Mutations at the interface between an antibody Fv and a coiled-coil protein

The target, a coiled coil domain-containing protein from Rhodobacterales: MDNKQAYQEKLEAKLDEWHADIDKLRAKAEGAQADAKLTYEKNLKDLKEHRDKLEKELEKLRDTQTAAWHDIKRGADEAWDSMSKAMKDAYKRFT

The starting Fv, with heavy (HC) and light (LC) variable domains: VH: QVQLVQSGAEVKKPGSSVKVSCKASGYTFSDHYMHWVRQAPGQGLEWIGYILLKRGVIEYNQKFKDKATITADESTNTAYMELSSLRSEDTAVYYCARLPFRSAYWGQGTLVTVSS VL: DIQMTQSPSTLSASVGDRVTITCSASSSVSRLHWYQQKPGKAPKLLIYTATNLASGVPARFSGSGSGTEFTLTISSLQPDDFATYYCHQDDFEPGTFGQGTKVEVK

Here is the predicted structure of the unmutated complex.
């Protein structure tokens, strides 16, 4: 029943993937015209903020010694969904 | 528990190649990046590159792009790094590592010595 | 590439001293980690994401800072703490390490 470690490993692996995805989007923005670069920089900053929010949820899971980790899991799931949506929307803007 | 066990030390001549192995256990090998990092004698740490099997991604530090070839075999949970056209400045300890943002696991290191 | 510059390069200290090591990044980074390395050993993670203590690391270690300036503090140096310390950013590829700070016996 207690799959906290497996959930943490899943979050960690996916955060690493999304970090690499953000860096690839940053590389694509390098070829953008000057007026588009400011918009891409704002979008990249927003993506990093979503990533940071999910990282904070992962920190909460790591620090908890309580049976209440399922409440923290709910917050992490919400941050995951928000990050996933932000990444999807960003791909549309950068392509 | 996560373990990374590397192949033993190597003594090589200039111009040859070497393939260092890193056998992983205690986690889902294909789900996590495996990094390679080197440390020349008396020097700091330099990132070489990584592999992520589940996405088929291999990335290199530009400095090592023509020197190192990173591969992995999921059936044996083993990552490999091959160094080609060895020169004396390639003498270093080479580490495999699962470098996370919150936990890190390192192999014991593999000393590669290149001398005539 | 993001350059990571540590200060000082070498630090002489006694058991019980408060030790402070700084790391300066050439551009703002949000993912900054600290490692300890002893001769002949692999690096050991101490602090991840600037401020978070890694599992099994003694509470005398702490990290602070953001943006371009980061600090590792050892509140009361112990004999086991004589080692070389590295900062590491992995916010931008390629991930880069500082040149290291050697903490040695005074």
């Amino acid at each position: 029943m207690d799959n906290k470690q497996a959930y943490q490993e899943k979050l960690e692996a996916k955060l690493d993937e999304w970090h690499a995805d953000i860096d690839k989007l940053r590389a694509k923005a390098e070829g953008a015209q000057a007026d588009a670069k400011l918009t891409y920089e704002k979008n990249l900053k927003d993506l990093k903020e979503h990533r940071d929010k999910l990282e904070k949820e992962l920190e909460k899971l790591r620090d908890t010694q309580t049976a209440a980790w399922h409440d923290i899991k709910r917050g992490a799931d919400e941050a995951w969904d928000s990050m996933s949506k932000a990444m999807k929307d960003a791909y549309k803007r950068f392509t | 528990q996560v373990q990374l066990v590397q192949s033993g030390a190597e003594v090589k001549k200039p111009g040859s190649s070497v393939k260092v192995s890193c056998k992983a256990s205690g986690y889902t090998f294909s789900d996590h990046y495996m990094h390679w990092v080197r440390q020349a004698p008396g020097q700091g740490l330099e990132w070489i590159g990584y592999i992520l099997l589940k996405r088929g991604v291999i990335e290199y530090n530009q400095k090592f792009k023509d020197k190192a070839t990173i591969t992995a075999d999921e059936s044996t949970n083993t990552a490999y790094m091959e160094l080609s056209s060895l020169r004396s400045e390639d003498t270093a300890v080479y580490y495999c590592a699962r470098l996370p943002f919150r936990s890190a696991y390192w192999g014991q290191g593999t000393l590669v010595t290149v001398s005539s | 590439d993001i350059q990571m510059t540590q200060s000082p390069s070498t630090l002489s200290a006694s058991v019980g001293d408060r030790v402070t090591i700084t790391c300066s990044a050439s551009s703002s980074v949000s993912r900054l980690h600290w490692y300890q390395q002893k001769p002949g050993k692999a690096p050991k993670l101490l602090i991840y994401t600037a401020t978070n203590l890694a599992s099994g690391v003694p509470a005398r270690f702490s990290g602070s800072g953001s943006g371009t300036e980061f600090t590792l503090t050892i509140s009361s140096l112990q004999p086991d703490d004589f080692a070389t310390y590295y900062c590491h950013q992995d916010d931008f590829e390629p991930g880069t390490f500082g040149q290291g700070t050697k903490v040695e016996v005074k």

The site is a helical surface rich in charged residues. The HC lies mainly along target Glu9 to Asp21 and reaches across to Glu55, Leu58 and Arg62, while the LC meets His19, Arg26, Lys48 and Arg51. Numbering is sequential along each chain, and residues without an HC or LC label belong to the target. Every structure and binding effect described here is a computed prediction, not a measurement. Each variant is made from, and compared with, the best design so far, called the working design.

(1) LC Phe92Ser replaces a CDR-L3 ring that rests against Arg26. The mutation is predicted to be severely damaging. No reliable binding pose emerges, probably because serine is too small to cover the long arginine side chain.

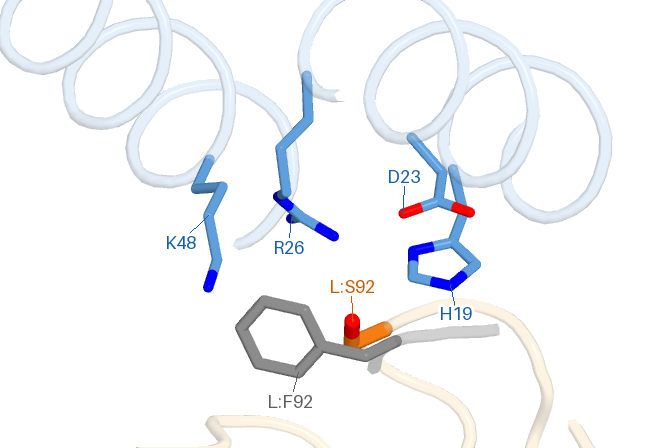
LC Phe92Ser overlaid on the earlier pose near His19, Asp23, Arg26 and Lys48, with the old side chain gray, the new one orange and target residues blue. Dashes in these pictures mark polar contacts in a single prediction; only those that persist from model to model count as bonds in the text.

(2) HC Asp31Glu/Lys54Arg alters a CDR-H1 residue that grazes Ala13 and Glu17, and a CDR-H2 lysine salt-bridged to Glu17. Although charge is conserved, the pair is predicted to be highly damaging, and the complex cannot be modelled with confidence. The bulkier side chains may fit poorly around Glu17, but the contacts do not establish a cause.

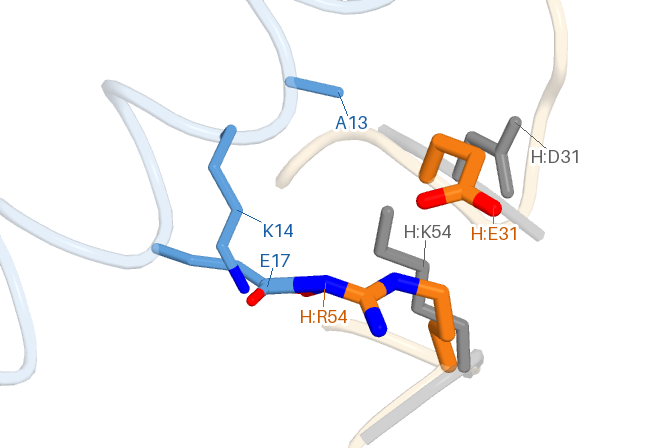
HC Asp31Glu/Lys54Arg beside Ala13, Lys14 and Glu17.

(3) LC Asp91Glu/Phe92Tyr changes the CDR-L3 residues that form a salt bridge with Lys48 and pack against Arg26, respectively. This variant is predicted to be advantageous and becomes the working design. LC Glu91 keeps the bridge, while LC Tyr92 stays on Arg26 and adds a hydrogen bond to Lys48. That bond is a plausible source of the gain, although neither mutation is tested alone.

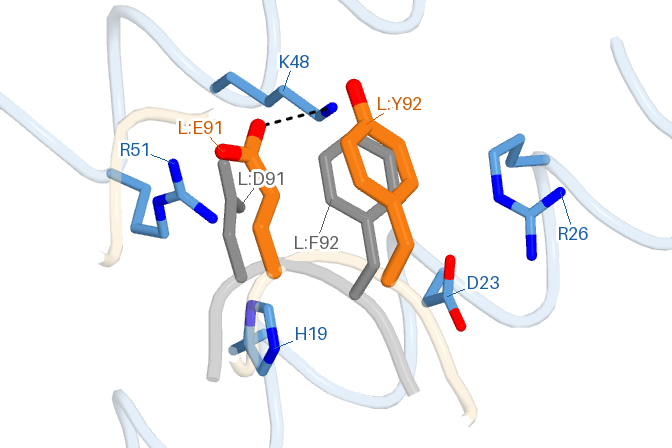
LC Asp91Glu/Phe92Tyr with His19, Asp23, Arg26, Lys48 and Arg51.

(4) HC Leu52Gly/Arg55Gly removes two CDR-H2 side chains that lie against Glu17, the arginine also forming salt bridges with Glu17 and Asp21. The change is predicted to be severely damaging, leaving no credible pose. Glycine supplies neither packing nor charge and may also loosen the loop.

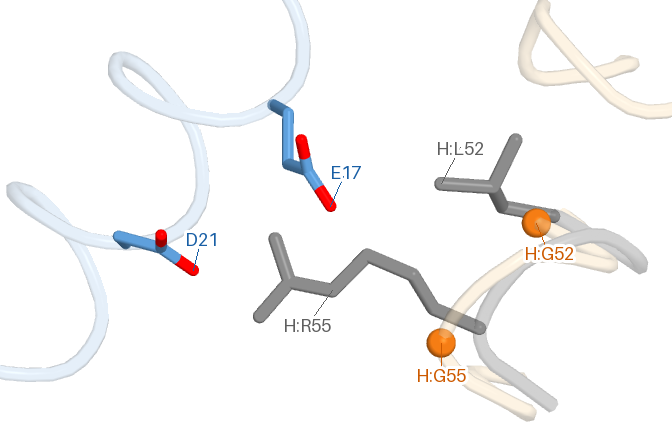
HC Leu52Gly/Arg55Gly facing Glu17 and Asp21.

(5) HC Tyr33Trp with LC Tyr48Trp enlarges a CDR-H1 ring that lies on Asp16 and Glu17, and a framework ring that hydrogen-bonds to Glu59 and Arg62. Together they are predicted to be highly damaging, and no dependable complex forms. Crowding or the loss of the tyrosine hydroxyls could be responsible.

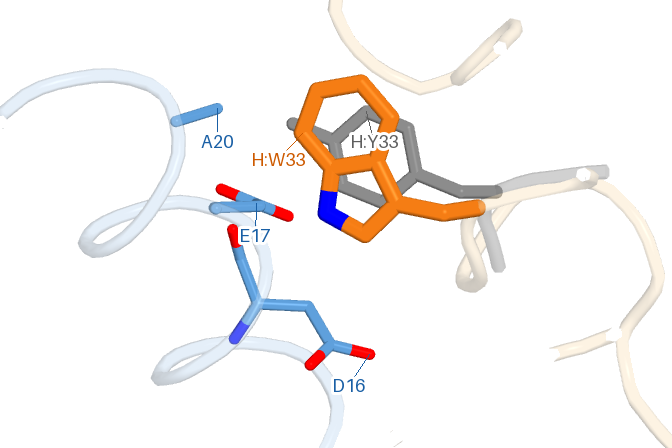
HC Tyr33Trp near Asp16, Glu17 and Ala20.

(6) HC Arg98His affects a CDR-H3 residue that only brushes Glu9 and Glu12 in the working design. It is predicted to be tolerated, with essentially no change, and is not kept. The histidine makes no stable contact. Small shifts elsewhere seem to cancel: HC Thr28 and HC His32 engage Glu9, while HC Phe101 leaves Leu15.

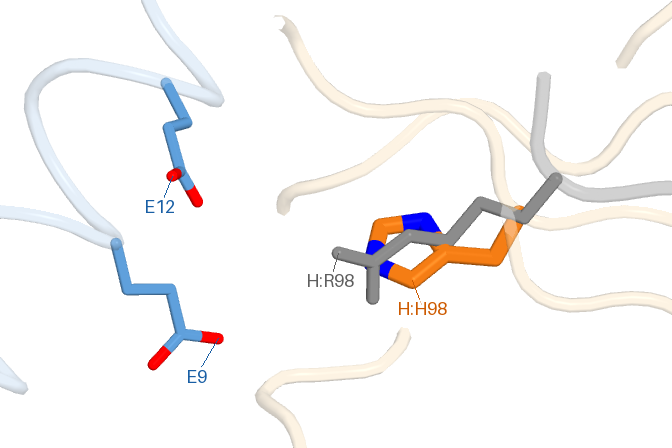
HC Arg98His beside Glu9 and Glu12.

(7) HC Arg55Ile changes only the arginine that bridges to Glu17 and Asp21. This single mutation is predicted to be severely damaging and yields no trustworthy pose. A branched hydrocarbon offers packing but cannot pair with carboxylates, which suggests that charge matters here.

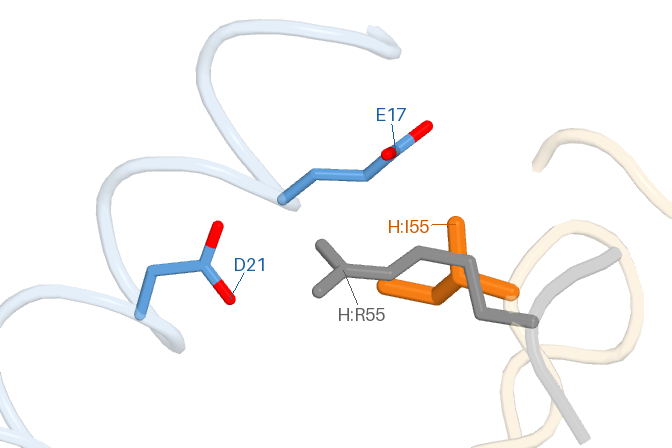
HC Arg55Ile overlaid on the earlier pose, with Glu17 and Asp21.

(8) HC Arg55Tyr puts an aromatic ring at the same position, opposite Glu17 and Asp21. It too is predicted to be highly damaging, with the binding pose unresolved. Bulk and a hydroxyl apparently cannot replace a flexible, positively charged side chain.

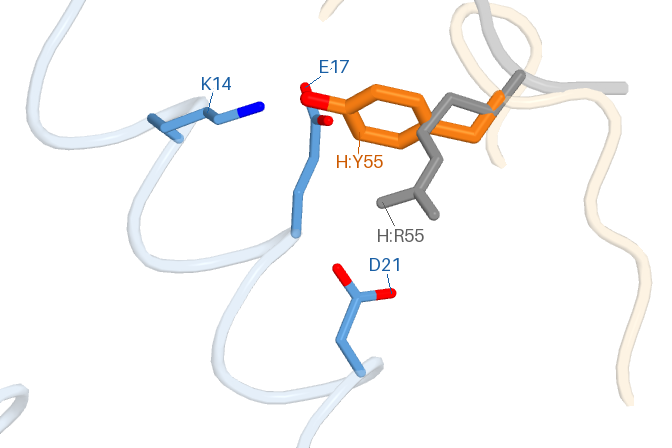
HC Arg55Tyr overlaid on the earlier pose, with Lys14, Glu17 and Asp21.

(9) HC Glu59Asp with LC Tyr48Val shortens the CDR-H2 acid paired with Lys24 and removes the ring that hydrogen-bonds to target Glu59 and Arg62. The combination is predicted to be damaging. Neither new residue holds a contact, presumably for lack of reach. HC Arg102 also loses its salt bridge with Glu12, and a new bond from HC Ser103 to Arg62 does not appear to compensate.

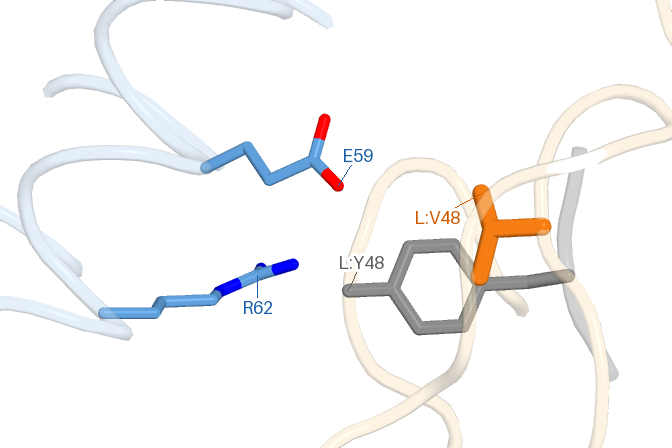
LC Tyr48Val facing target Glu59 and Arg62.

(10) HC His32Arg with LC Asn52Lys replaces a CDR-H1 residue that rests on Ala13 and a CDR-L2 residue with no lasting contact. The pair is predicted to be strongly advantageous and is carried forward. HC Arg32 packs against Glu12 and Ala13 and forms salt bridges with Glu12 and Asp16. LC Lys52 lies against Glu59, and HC Arg102 gains a hydrogen bond to the Leu58 backbone. Both mutations bring positive charge to acidic surface, which likely explains their joint effect.

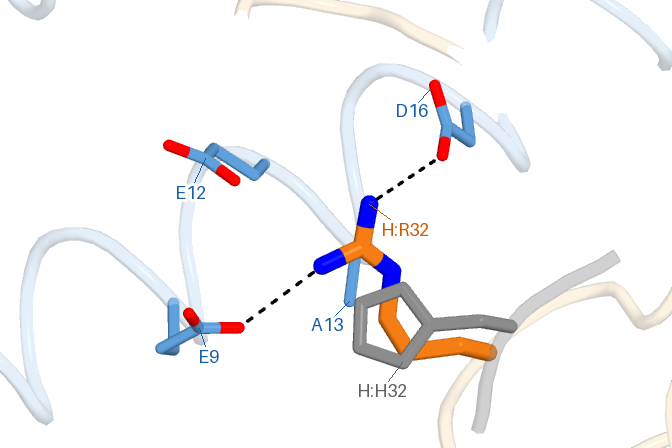
HC His32Arg with Glu9, Glu12, Ala13 and Asp16.

(11) HC Val57Leu with LC Tyr48Asp changes a CDR-H2 residue that skims Lys24 and the tyrosine bonded to Glu59 and Arg62. This variant is predicted to be damaging. HC Leu57 now packs against Lys24, but LC Asp48 makes no stable contact, and HC Arg102 loses Gln8 and Glu12. A short acid near Glu59 is probably a poor substitute for the ring.

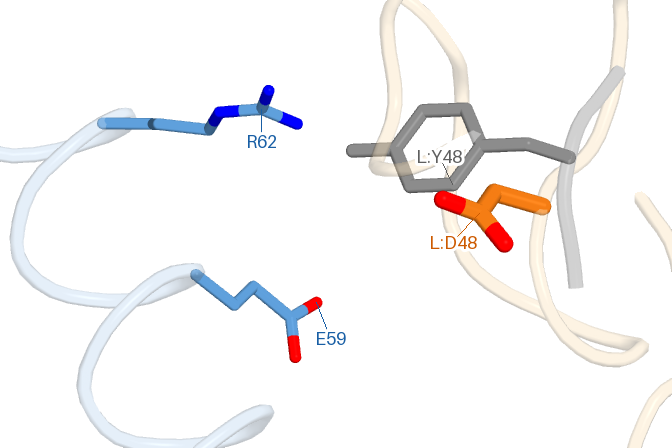
LC Tyr48Asp facing target Glu59 and Arg62.

(12) HC Arg32Phe with LC Tyr48Val replaces the arginine paired with Glu12 and Asp16 and the tyrosine bonded to Glu59 and Arg62. The result is predicted to be severely damaging. HC Phe32 lies on Glu9, Glu12 and Ala13 but cannot form salt bridges, LC Val48 falls out of contact, and HC Arg102 releases Gln8 and Leu58. These losses seem to outweigh new bridges from HC Arg98 to Glu12 and LC Lys52 to Glu59.

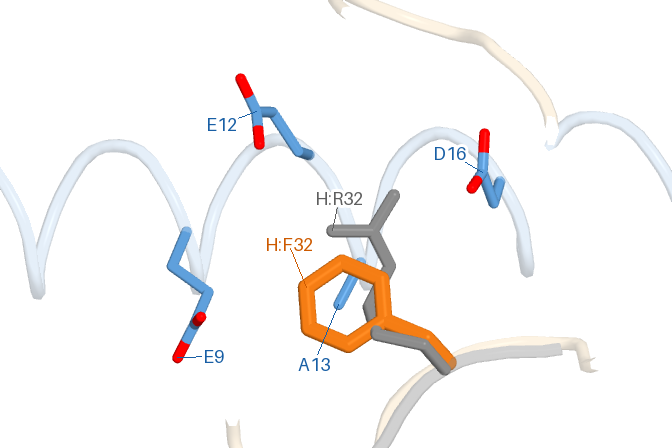
HC Arg32Phe with Glu9, Glu12, Ala13 and Asp16.

(13) HC Asp31Arg/Glu59Gln reverses the charge of a residue at the edge of Ala13 and neutralizes the acid salt-bridged to Lys24. It is predicted to be damaging. HC Arg31 merely grazes Ala13 and Glu17, and HC Gln59 hardly reaches Lys24. The variant thus gives up a salt bridge without gaining one, the likeliest reason for the decline.

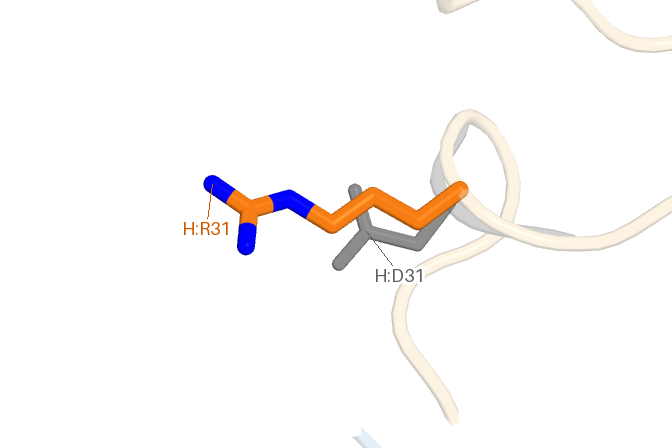
HC Asp31Arg, with no target residue close enough to be drawn.

(14) HC Pro100Gly replaces a CDR-H3 proline in marginal contact with Asp16. The mutation is predicted to be advantageous and joins the working design. The glycine is equally marginal, HC Arg32 eases off Glu12, and HC Arg55 moves near the like-charged Lys14. These contacts do not explain the gain, though a freer backbone may let the loop settle better.

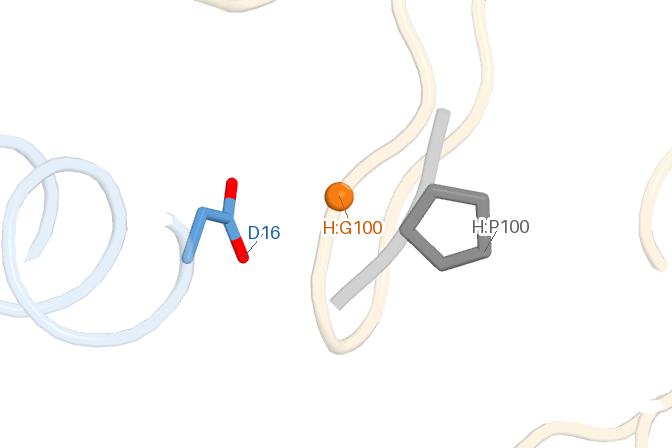
HC Pro100Gly beside Asp16.

(15) HC Arg55His with LC Lys52Tyr changes the arginine bridging to Glu17 and Asp21 and the lysine lying on Glu59. The two are predicted to be damaging together. HC His55 retains only a hydrogen bond to Glu17, LC Tyr52 packs against Glu55 and Glu59, and HC Phe101 shifts from Leu58 and Glu59 toward His19 and Arg51. Losing positive charge at acidic surface is the probable cost.

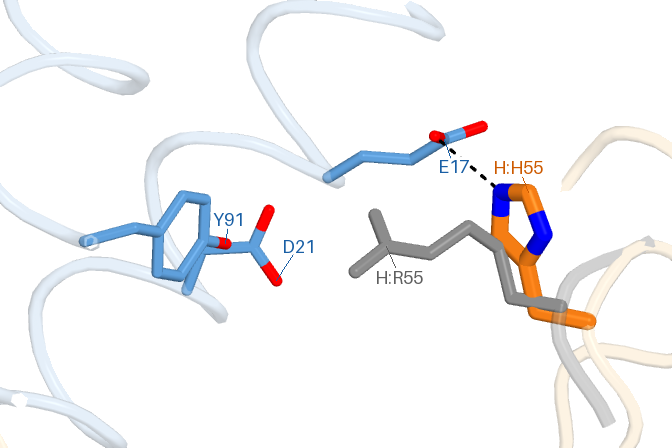
HC Arg55His with Glu17, Asp21 and Tyr91.

(16) HC Arg32Ser shortens the side chain that now packs on Ala13 and bridges to Asp16. On its own, this is predicted to be highly damaging, and no convincing pose remains. Serine has neither the reach nor the charge, supporting a substantial role for this arginine.

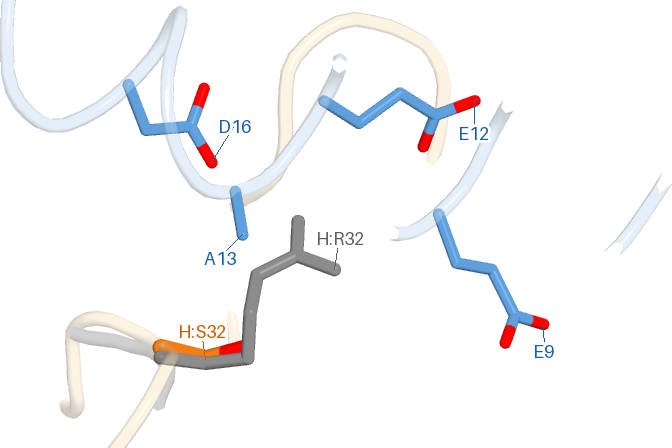
HC Arg32Ser overlaid on the earlier pose, with Glu9, Glu12, Ala13 and Asp16.

(17) HC Val57Arg/Arg102Glu alters the valine skimming Lys24 and a CDR-H3 arginine that bridges to Glu12 and Glu59, hydrogen-bonds to Gln8 and the Leu58 backbone, and sits near Arg62. The pair is predicted to be severely damaging, with no reliable complex. Each mutation could introduce repulsion, the arginine with Lys24 and the glutamate with Glu12 and Glu59.

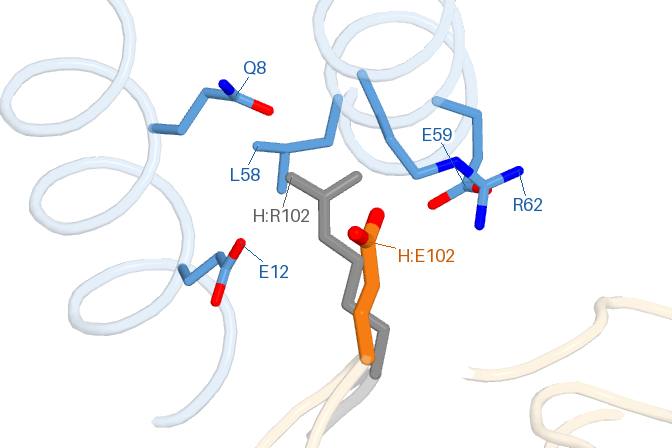
HC Arg102Glu with Gln8, Glu12, Leu58, Glu59 and Arg62.

(18) HC Arg32Lys/Arg102Tyr replaces the arginine paired with Asp16 and the one linking Glu12 to Glu59. This variant is predicted to be damaging. HC Lys32 bridges to Glu9 and Glu12 instead of Asp16. HC Tyr102 packs against Glu12, Leu58 and Arg62 but forms no salt bridge, and LC Tyr48 loses its bond to Glu59. New backbone hydrogen bonds from CDR-H3 to Glu12 apparently do not make up the difference.

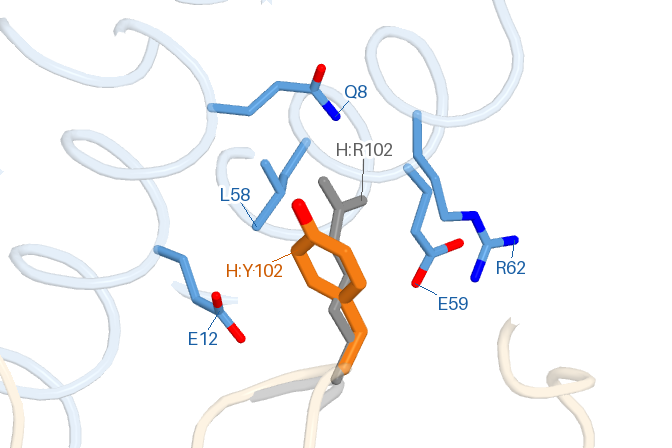
HC Arg102Tyr with Gln8, Glu12, Leu58, Glu59 and Arg62.

The best design overall is variant 14, which carries HC His32Arg/Pro100Gly and LC Asn52Lys/Asp91Glu/Phe92Tyr. It is predicted to be far better than the starting Fv, and its interface is modelled with confidence.

Its sequence: VH: QVQLVQSGAEVKKPGSSVKVSCKASGYTFSDRYMHWVRQAPGQGLEWIGYILLKRGVIEYNQKFKDKATITADESTNTAYMELSSLRSEDTAVYYCARLGFRSAYWGQGTLVTVSS VL: DIQMTQSPSTLSASVGDRVTITCSASSSVSRLHWYQQKPGKAPKLLIYTATKLASGVPARFSGSGSGTEFTLTISSLQPDDFATYYCHQDEYEPGTFGQGTKVEVK

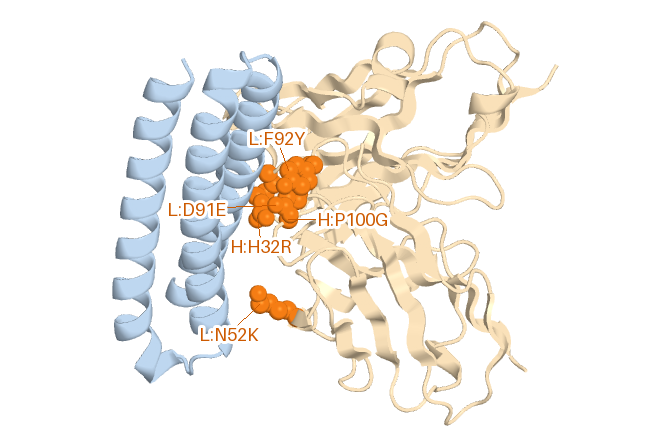
The final complex, with the target pale blue, the binder pale orange and side chains that differ from the start as orange spheres.

The predictions favor long, positive side chains against this target's acidic residues: HC Arg32 at Asp16, HC Arg55 at Glu17 and Asp21, and HC Arg102 between Glu12 and Glu59. Single mutations support the first two directly. HC Lys54 at Glu17 and LC Lys52 at Glu59 fit the same pattern. The target's lysines are matched by glutamates, HC Glu59 at Lys24 and LC Glu91 at Lys48.

Aromatic rings complete the modelled interface: LC Tyr92 on Arg26, LC Tyr48 at Glu59 and Arg62, HC Tyr33 on Asp16 and Glu17, and HC Phe101, never varied, on Leu15 and Leu58. Glycine is preferred to proline at HC position 100, while HC position 98 accepts histidine.

The predictions argue against removing the charge of HC Arg32 or HC Arg55 and against shrinking the ring at LC position 92. With less certainty, since these mutations come only in pairs, they also disfavor replacing LC Tyr48 or HC Arg102, and shortening or neutralizing HC Glu59.